Nanobody mutations at the interface with ribosomal protein bS6

The target is small ribosomal subunit protein bS6 from Candidatus Saccharibacteria: MEYELTVLIHPDLESDLEKPLTKVRELIKSTGGTIKNEDVWGKKKLAYRIKKEDFAVYVCFEVELPADAPLKISNTLNITDEVLRYLLVKVDEKERKALAAAKKNAGEDSEEE

The starting nanobody, numbered sequentially along the chain, is: EVQLVESGGGVVQPGGSLRLSCAASGSIFRILDMAWYRQAPGKQRELVALIDALGSIKSADSVKGRFTISRVNAKDTVYLQMNSLRPEDTALYYCYMEILRRRRAYDYWGQGTLVTVSS

Modelled complex:
């Protein structure tokens, strides 16, 4: 099953992201998951405070997970202090096709400039 | 370019209802959060209701039971059903979306739609 995992990491860790990212990577792998892509988007000011923080570092993972992994990942991330928030969204076939079409259009806009 | 298009504001009597809508247009990969904020004269902008990509909802205590947020992902649209309106709900209402594009998260805001509750 393909999932998109977005994690919001505590802003104080911006200078040492490998620590929290290693925890997330090991969590995914330990549940039998495979990381297809990992993308650090950087620090962003939040539109609302999360756990008294005004900023977070966004990291997006594309993962393949076995059926029992999503609950295990969620339970662990809920108690992971370095992670302010996460969204683990299952990608279905219809949504995947729609996202692929949108991503193809957005790919022309995503050049490093 | 992504743009948010709002509609549904107006003047209504106390106890009345309005339905706000806001649609995103442009190059969109995924919308994480959709929300409505409001700002009354002389006050700070406040969150009214938010619905995330999983359908989880947060609402201000002052509107619980009266306002219902919903989203239709296929249309990239968020709605706010406002019932039992009170004069203190008078404000400029802003659509907000957090949208993923170009491998970044961006905040987009509508221009605002005025809701006036008066007899």

All structures and binding effects described here are computed, not measured.

The first mutant changes Arg104 to Met in CDR3 of the nanobody, and it is predicted to bind far more weakly. The arginine only grazes the target's Trp41, yet with methionine the nanobody cannot be placed reliably on the target. So small a contact does not explain the drop, and the starting sequence remains the parent, the design each mutant is built from and compared with.

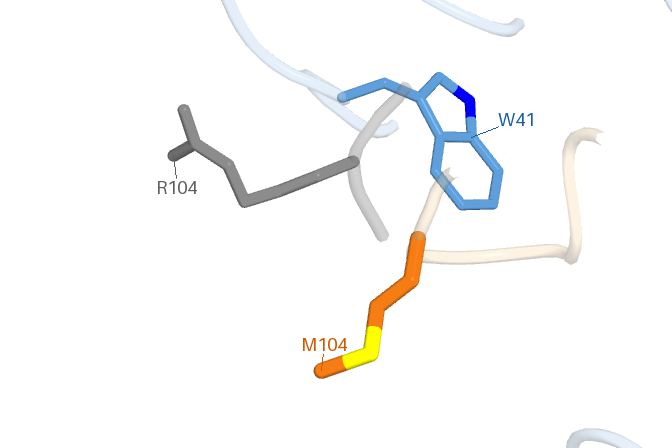
Arg104 to Met beside the target's Trp41, with the old side chain in gray, the new one in orange and target residues in blue. In every panel, a dashed line is a polar contact in that particular model; the text goes by what most predictions agree on, which may be fewer bonds.

Combining Phe29 to Gly in CDR1 with Asp52 to Thr in CDR2 leaves predicted binding about the same. Position 29 loses its contact with the target's Leu99, and Thr52 rests against the target's Arg85 where aspartate formed a salt bridge. The pose shifts, bringing the nanobody's Leu100 onto the target's Thr6. Losses and gains may cancel, but the two mutations cannot be judged separately, and neither is kept.

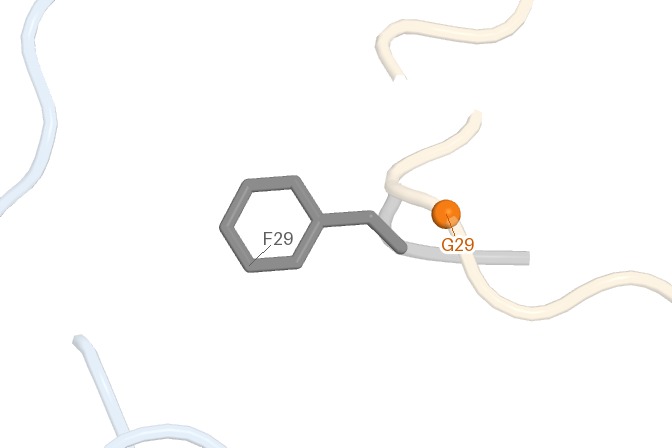
Phe29 to Gly, with the old binder laid onto the new pose and no target residue near enough to be drawn.

With Asp33 to Thr in CDR1, the modelled interaction gets stronger. Aspartate makes a hydrogen bond to the target's Tyr48 and a salt bridge to its Arg85, while threonine hydrogen bonds to both and also lies against Tyr48. As the pose shifts, the nanobody's Leu54 and Leu100 reach the target's Tyr86 and Thr6, respectively, and its Phe29 leaves Leu99. A neutral, partly nonpolar side chain may be easier to bury beside an aromatic ring. This mutant becomes the parent.

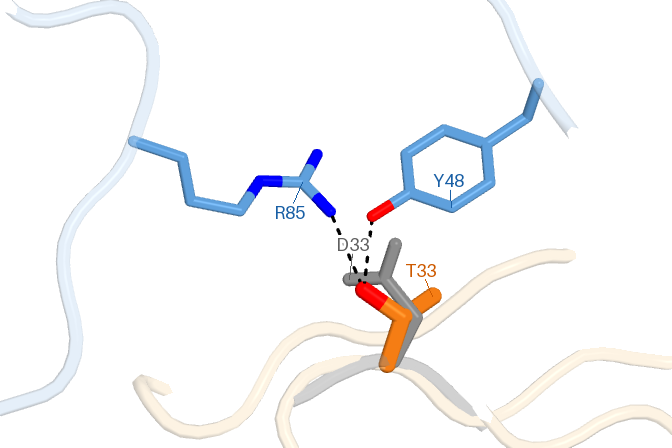
Asp33 to Thr near the target's Tyr48 and Arg85, with the old binder laid onto the new pose.

Arg104 to Lys in CDR3 is predicted to impair binding. Both side chains just brush the target's Trp41, but the pose moves. The nanobody's Thr33 loses its hydrogen bond and packing with Tyr48, and its Leu54 leaves Tyr86, while its Phe29 and Asp52 pick up the target's Leu99 and Leu87. Positive charge alone apparently cannot stand in for arginine, which stays.

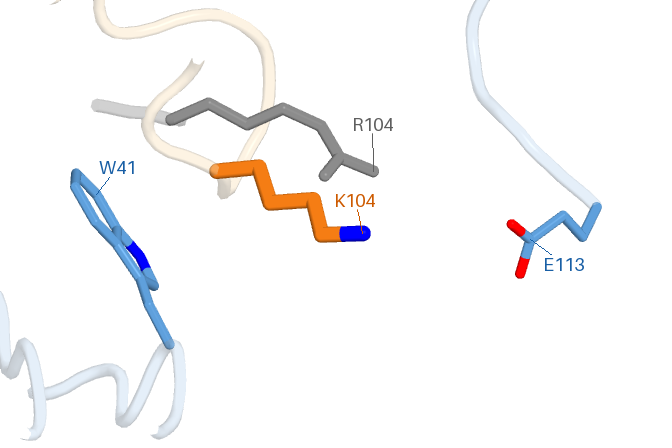
Arg104 to Lys, shown with the target's Trp41 and Glu113.

The next mutant pairs Leu54 to Tyr in CDR2 with Arg103 to Asn in CDR3, and it is predicted to bind more tightly. Leucine touches only the target's Tyr86, whereas tyrosine covers Tyr86 and Leu87 and hydrogen bonds to the backbone of Leu88. Asn103 gives up the salt bridge to the target's Asp39 and only skims that residue and Trp41. The nanobody's Ile28 also gains contact with the target's Glu95 and Leu99. Tyrosine's broad ring and polar tip plausibly suit this strand, though this mutant alone cannot assign the credit. Both mutations are carried forward.

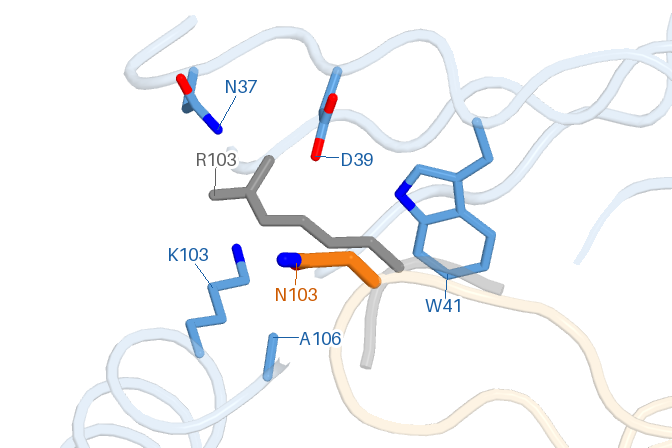
Arg103 to Asn, with the target's Asn37, Asp39, Trp41, Lys103 and Ala106.

For Leu50 to Pro in CDR2, the predicted effect is positive. Either residue sits against the target's Tyr48, and the nanobody's Ile28 loses contact with the target's Ala98 and Leu99, so the contacts do not account for the gain. Proline's compact ring may fit the tyrosine better, or it may restrain the local backbone. Pro50 joins the parent.

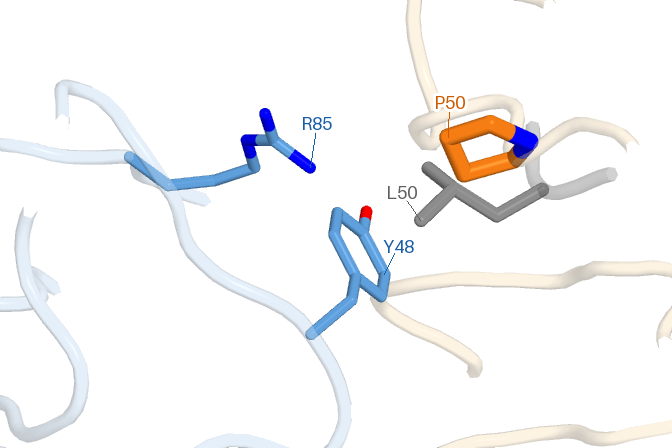
Leu50 to Pro next to the target's Tyr48 and Arg85.

Changing Arg102 to Phe in CDR3 makes little difference to predicted binding. A marginal contact with the target's Trp41 gives way to packing against the target's Lys103. Neither seems to contribute much, and the parent keeps its arginine.

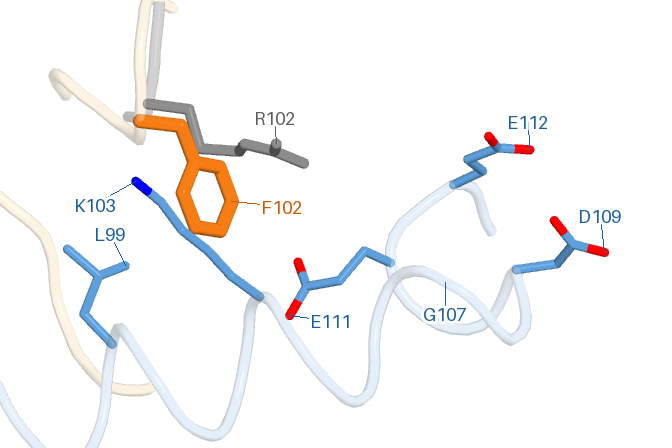
Arg102 to Phe among the target's Leu99, Lys103, Gly107, Asp109, Glu111 and Glu112.

Asp107 to Glu in CDR3 is predicted to destabilize the complex. Both acids form a salt bridge with the target's Lys44. Elsewhere, the nanobody's Arg30 gains packing against the target's Glu4 and its Leu32 loses contact with Arg85. The extra methylene may add flexibility or nudge the neighboring contacts, so even a swap that preserves the salt bridge can have a cost. Asp107 stays.

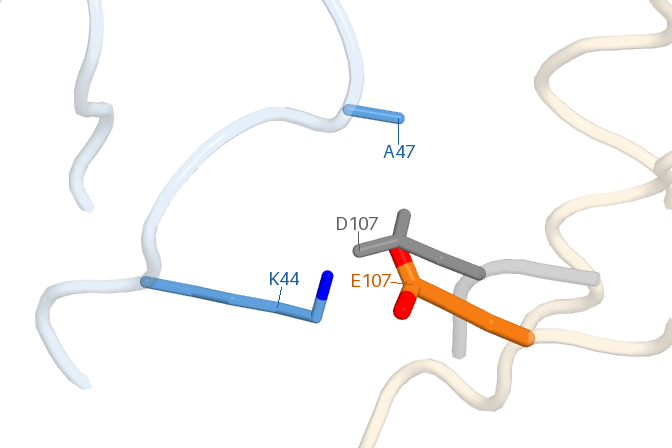
Asp107 to Glu beside the target's Lys44 and Ala47.

With Thr33 to Ile in CDR1, the modelled interaction is essentially unchanged. In the current parent, threonine simply rests on the target's Tyr48, and isoleucine keeps that contact while also reaching Arg85. This suggests that a neutral, beta-branched side chain is enough and the hydroxyl is optional. The parent retains Thr33.

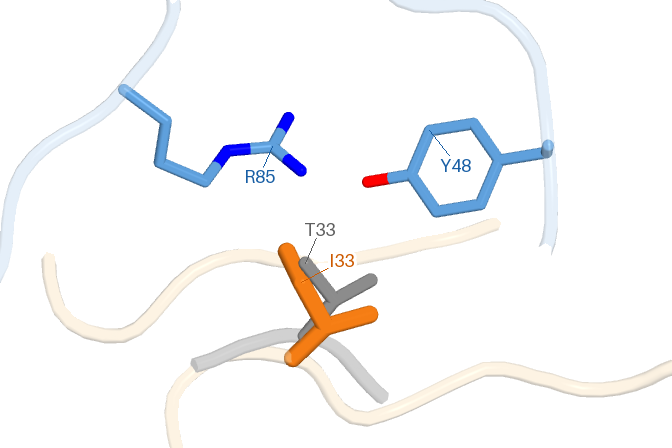
Thr33 to Ile, shown with the target's Tyr48 and Arg85.

Asn103 to Arg, which restores the original CDR3 residue, has a neutral predicted effect. Both residues lie against the target's Trp41, and arginine recovers the salt bridge to Asp39. That bridge seems to be worth little, perhaps because water competes for it. The result also points to Tyr54 as the likely source of the earlier double mutant's gain. Asn103 is kept.

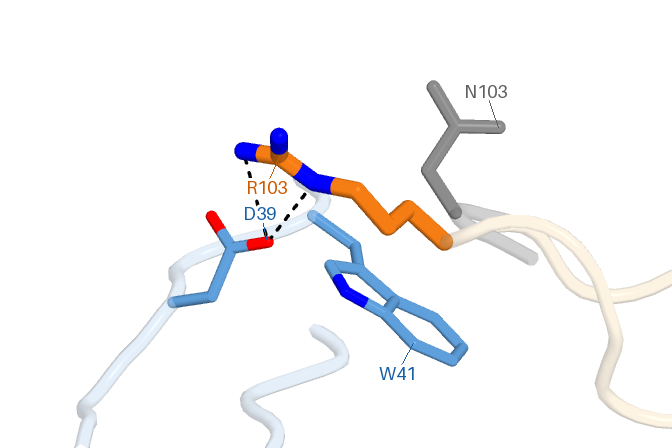
Asn103 to Arg by the target's Asp39 and Trp41.

When Arg104 to Leu is introduced in CDR3, the modelled interaction gets weaker. Leucine, like arginine, makes only glancing contact with the target's Trp41, so the contacts again offer no explanation. Since methionine, lysine and leucine all fall short, the guanidinium group may help to shape the loop. The parent is unchanged.

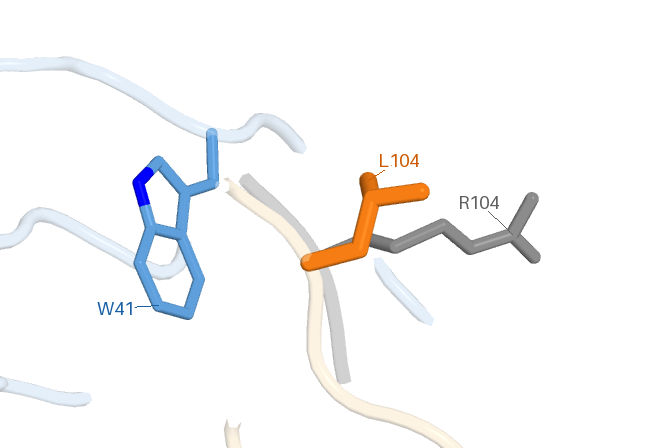
Arg104 to Leu near the target's Trp41.

The mutant carrying Tyr54 to Val in CDR2 is predicted to bind more weakly. Tyrosine spans the target's Tyr86 and Leu87 and hydrogen bonds to the Leu88 backbone, while valine holds no lasting contact. Valine is probably too short to reach the strand, and it has no hydroxyl to offer. This single mutation supports the value of Tyr54, which stays.

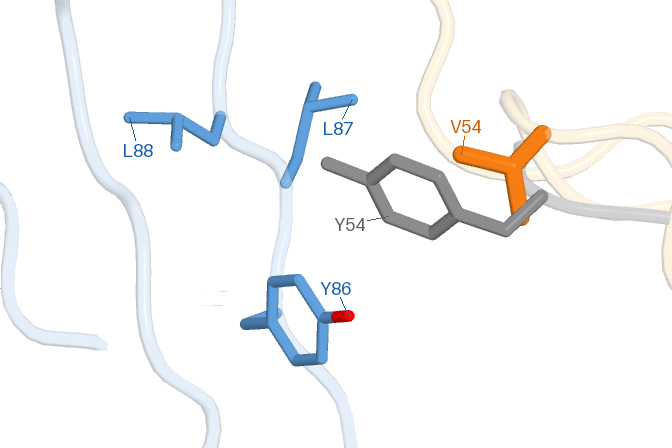
Tyr54 to Val, with the target's Tyr86, Leu87 and Leu88.

Predicted binding holds steady with Arg102 to Gly in CDR3. Arginine's faint contact with the target's Trp41 becomes faint contact with the target's Trp41, Ala102 and Lys103. With both a large aromatic and no side chain tolerated, this position appears to carry little of the interface. The mutation is not adopted.

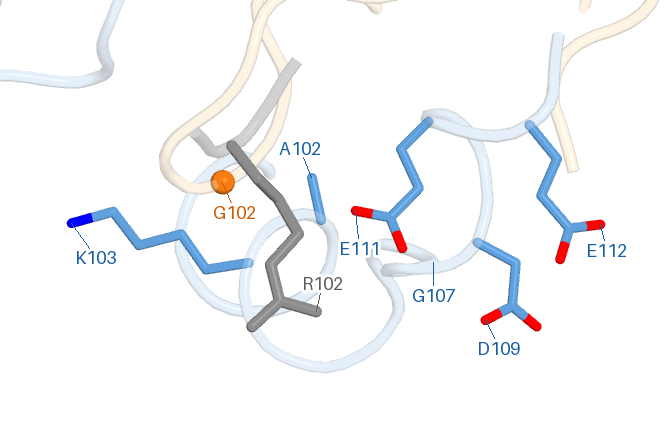
Arg102 to Gly among the target's Ala102, Lys103, Gly107, Asp109, Glu111 and Glu112.

Glu98 to Met in CDR3 is predicted to impair binding severely. Glutamate forms a salt bridge with the target's Lys44 and both hydrogen bonds to and lies against its Tyr58. With methionine, no trustworthy binding arrangement emerges. The two side chains have similar reach, so the loss of the carboxylate is the likely cause, and Glu98 is retained.

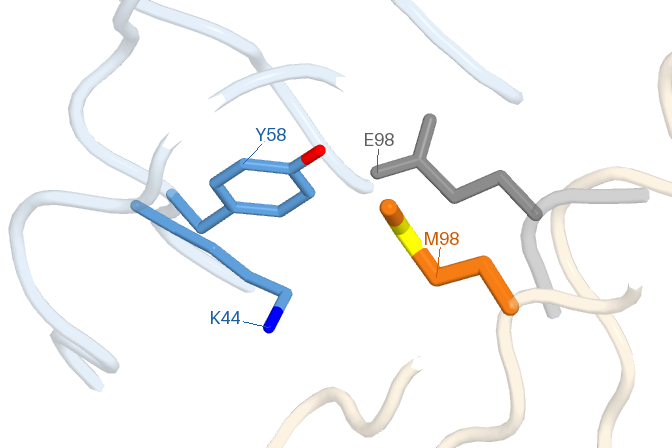
Glu98 to Met beside the target's Lys44 and Tyr58.

Arg101 to Ser in CDR3 neither strengthens nor weakens the modelled interaction appreciably. The arginine pairs with the target's Asp109 in the starting design, but it has no persistent partner in the current parent, and serine finds none either. The acidic tail of the target seems to be a poor anchor. The parent stays as it is.

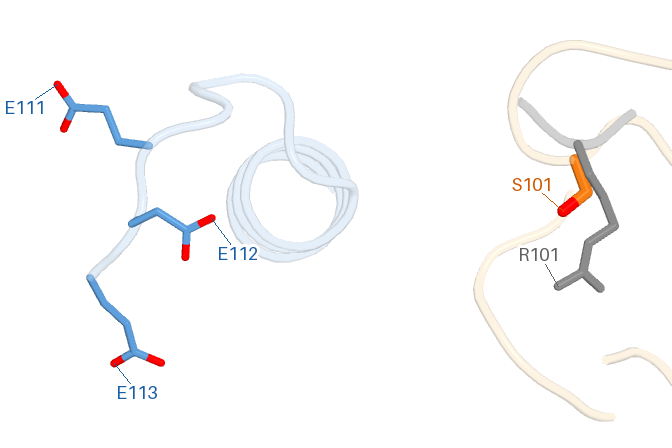
Arg101 to Ser, shown with the target's Glu111, Glu112 and Glu113.

For Tyr96 to Trp at the base of CDR3, predicted binding is about level with the parent. Tyrosine contacts the target's Ala47, and the larger indole reaches Tyr48 as well, but the nanobody's Tyr54 loses contact with Leu87. The gain and loss may offset each other, and Tyr96 is kept.

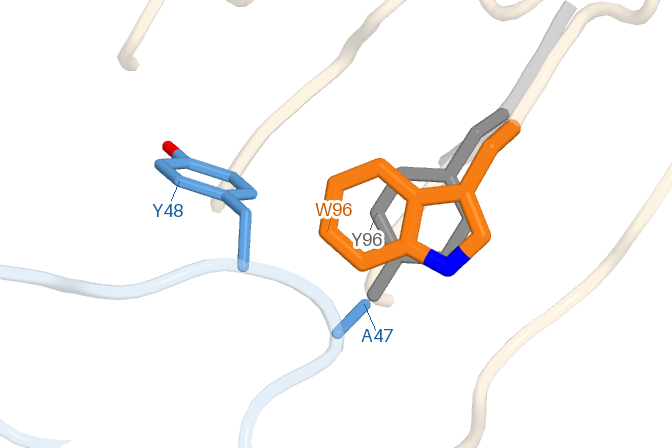
Tyr96 to Trp next to the target's Ala47 and Tyr48.

Pro50 to Arg in CDR2 is predicted to destabilize the complex greatly. Proline sits against the target's Tyr48, whereas the arginine mutant yields no dependable model of the complex. A long, positive side chain probably crowds a site that accepts leucine and proline, and the target's nearby Arg85 may repel it. Pro50 remains.

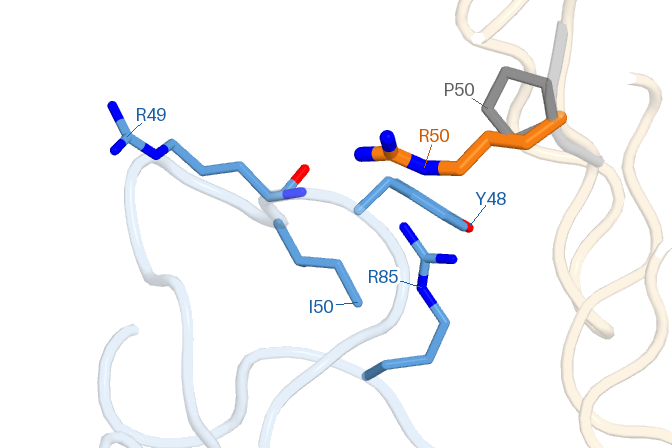
Pro50 to Arg laid onto the earlier design's pose, with the target's Tyr48, Arg49, Ile50 and Arg85.

The predicted effect of Glu98 to Tyr in CDR3 is strongly negative. In place of glutamate's salt bridge to the target's Lys44 and hydrogen bond to its Tyr58, there is no well-defined docking at all. Tyrosine can hydrogen bond, but it is bulky and uncharged. Together with the methionine result, this suggests that the site needs an acid, and the mutation is dropped.

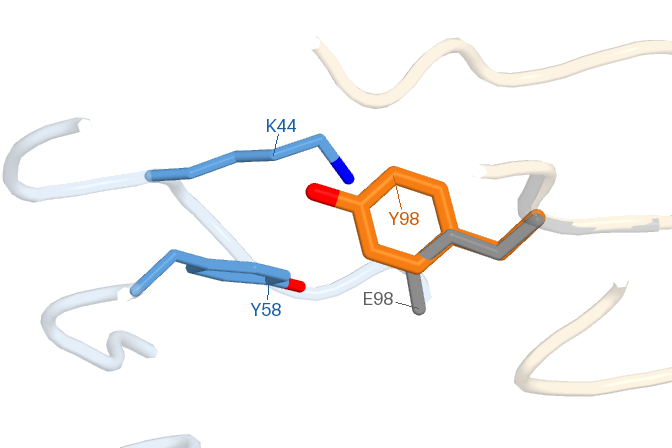
Glu98 to Tyr laid onto the earlier design's pose, with the target's Lys44 and Tyr58.

The best design overall carries Asp33 to Thr, Leu50 to Pro, Leu54 to Tyr and Arg103 to Asn. It is predicted to bind much more tightly than the starting nanobody, with a confidently modelled interface.

Its sequence is: EVQLVESGGGVVQPGGSLRLSCAASGSIFRILTMAWYRQAPGKQRELVAPIDAYGSIKSADSVKGRFTISRVNAKDTVYLQMNSLRPEDTALYYCYMEILRRNRAYDYWGQGTLVTVSS

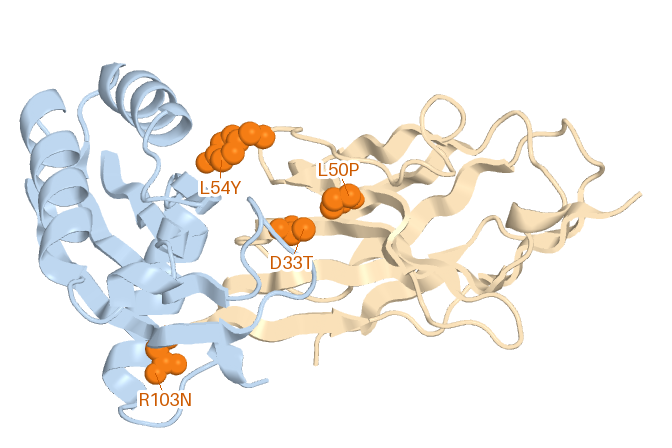
The whole final complex, with the target in pale blue, the nanobody in pale orange and side chains that differ from the start as orange spheres.

For this target, the predictions favor an acidic anchor at its Lys44 and Tyr58, supplied by the nanobody's Glu98 and backed by Asp107, where aspartate beats glutamate. Around the target's Tyr48 they favor neutral side chains, with proline at nanobody position 50, threonine or isoleucine at 33, and an aromatic at 96 against the neighboring Ala47. The target's strand from Tyr86 to Leu88 is best served by Tyr54, which combines packing with a backbone hydrogen bond.

The final model also relies on nanobody residues whose roles are untested. Leu100 fits among the target's Thr6, Trp41, Tyr58 and Leu87, Arg30 forms salt bridges with its Glu4 and Glu95, and Tyr37 hydrogen bonds to its Ala47 backbone.

Nanobody positions 101 to 103 tolerate the changes tried, but the predictions favor keeping Arg104 despite its minimal contact. They argue against removing the charge at 98, lengthening the acid at 107, shrinking 54 to valine, or placing a long, positive side chain at 50.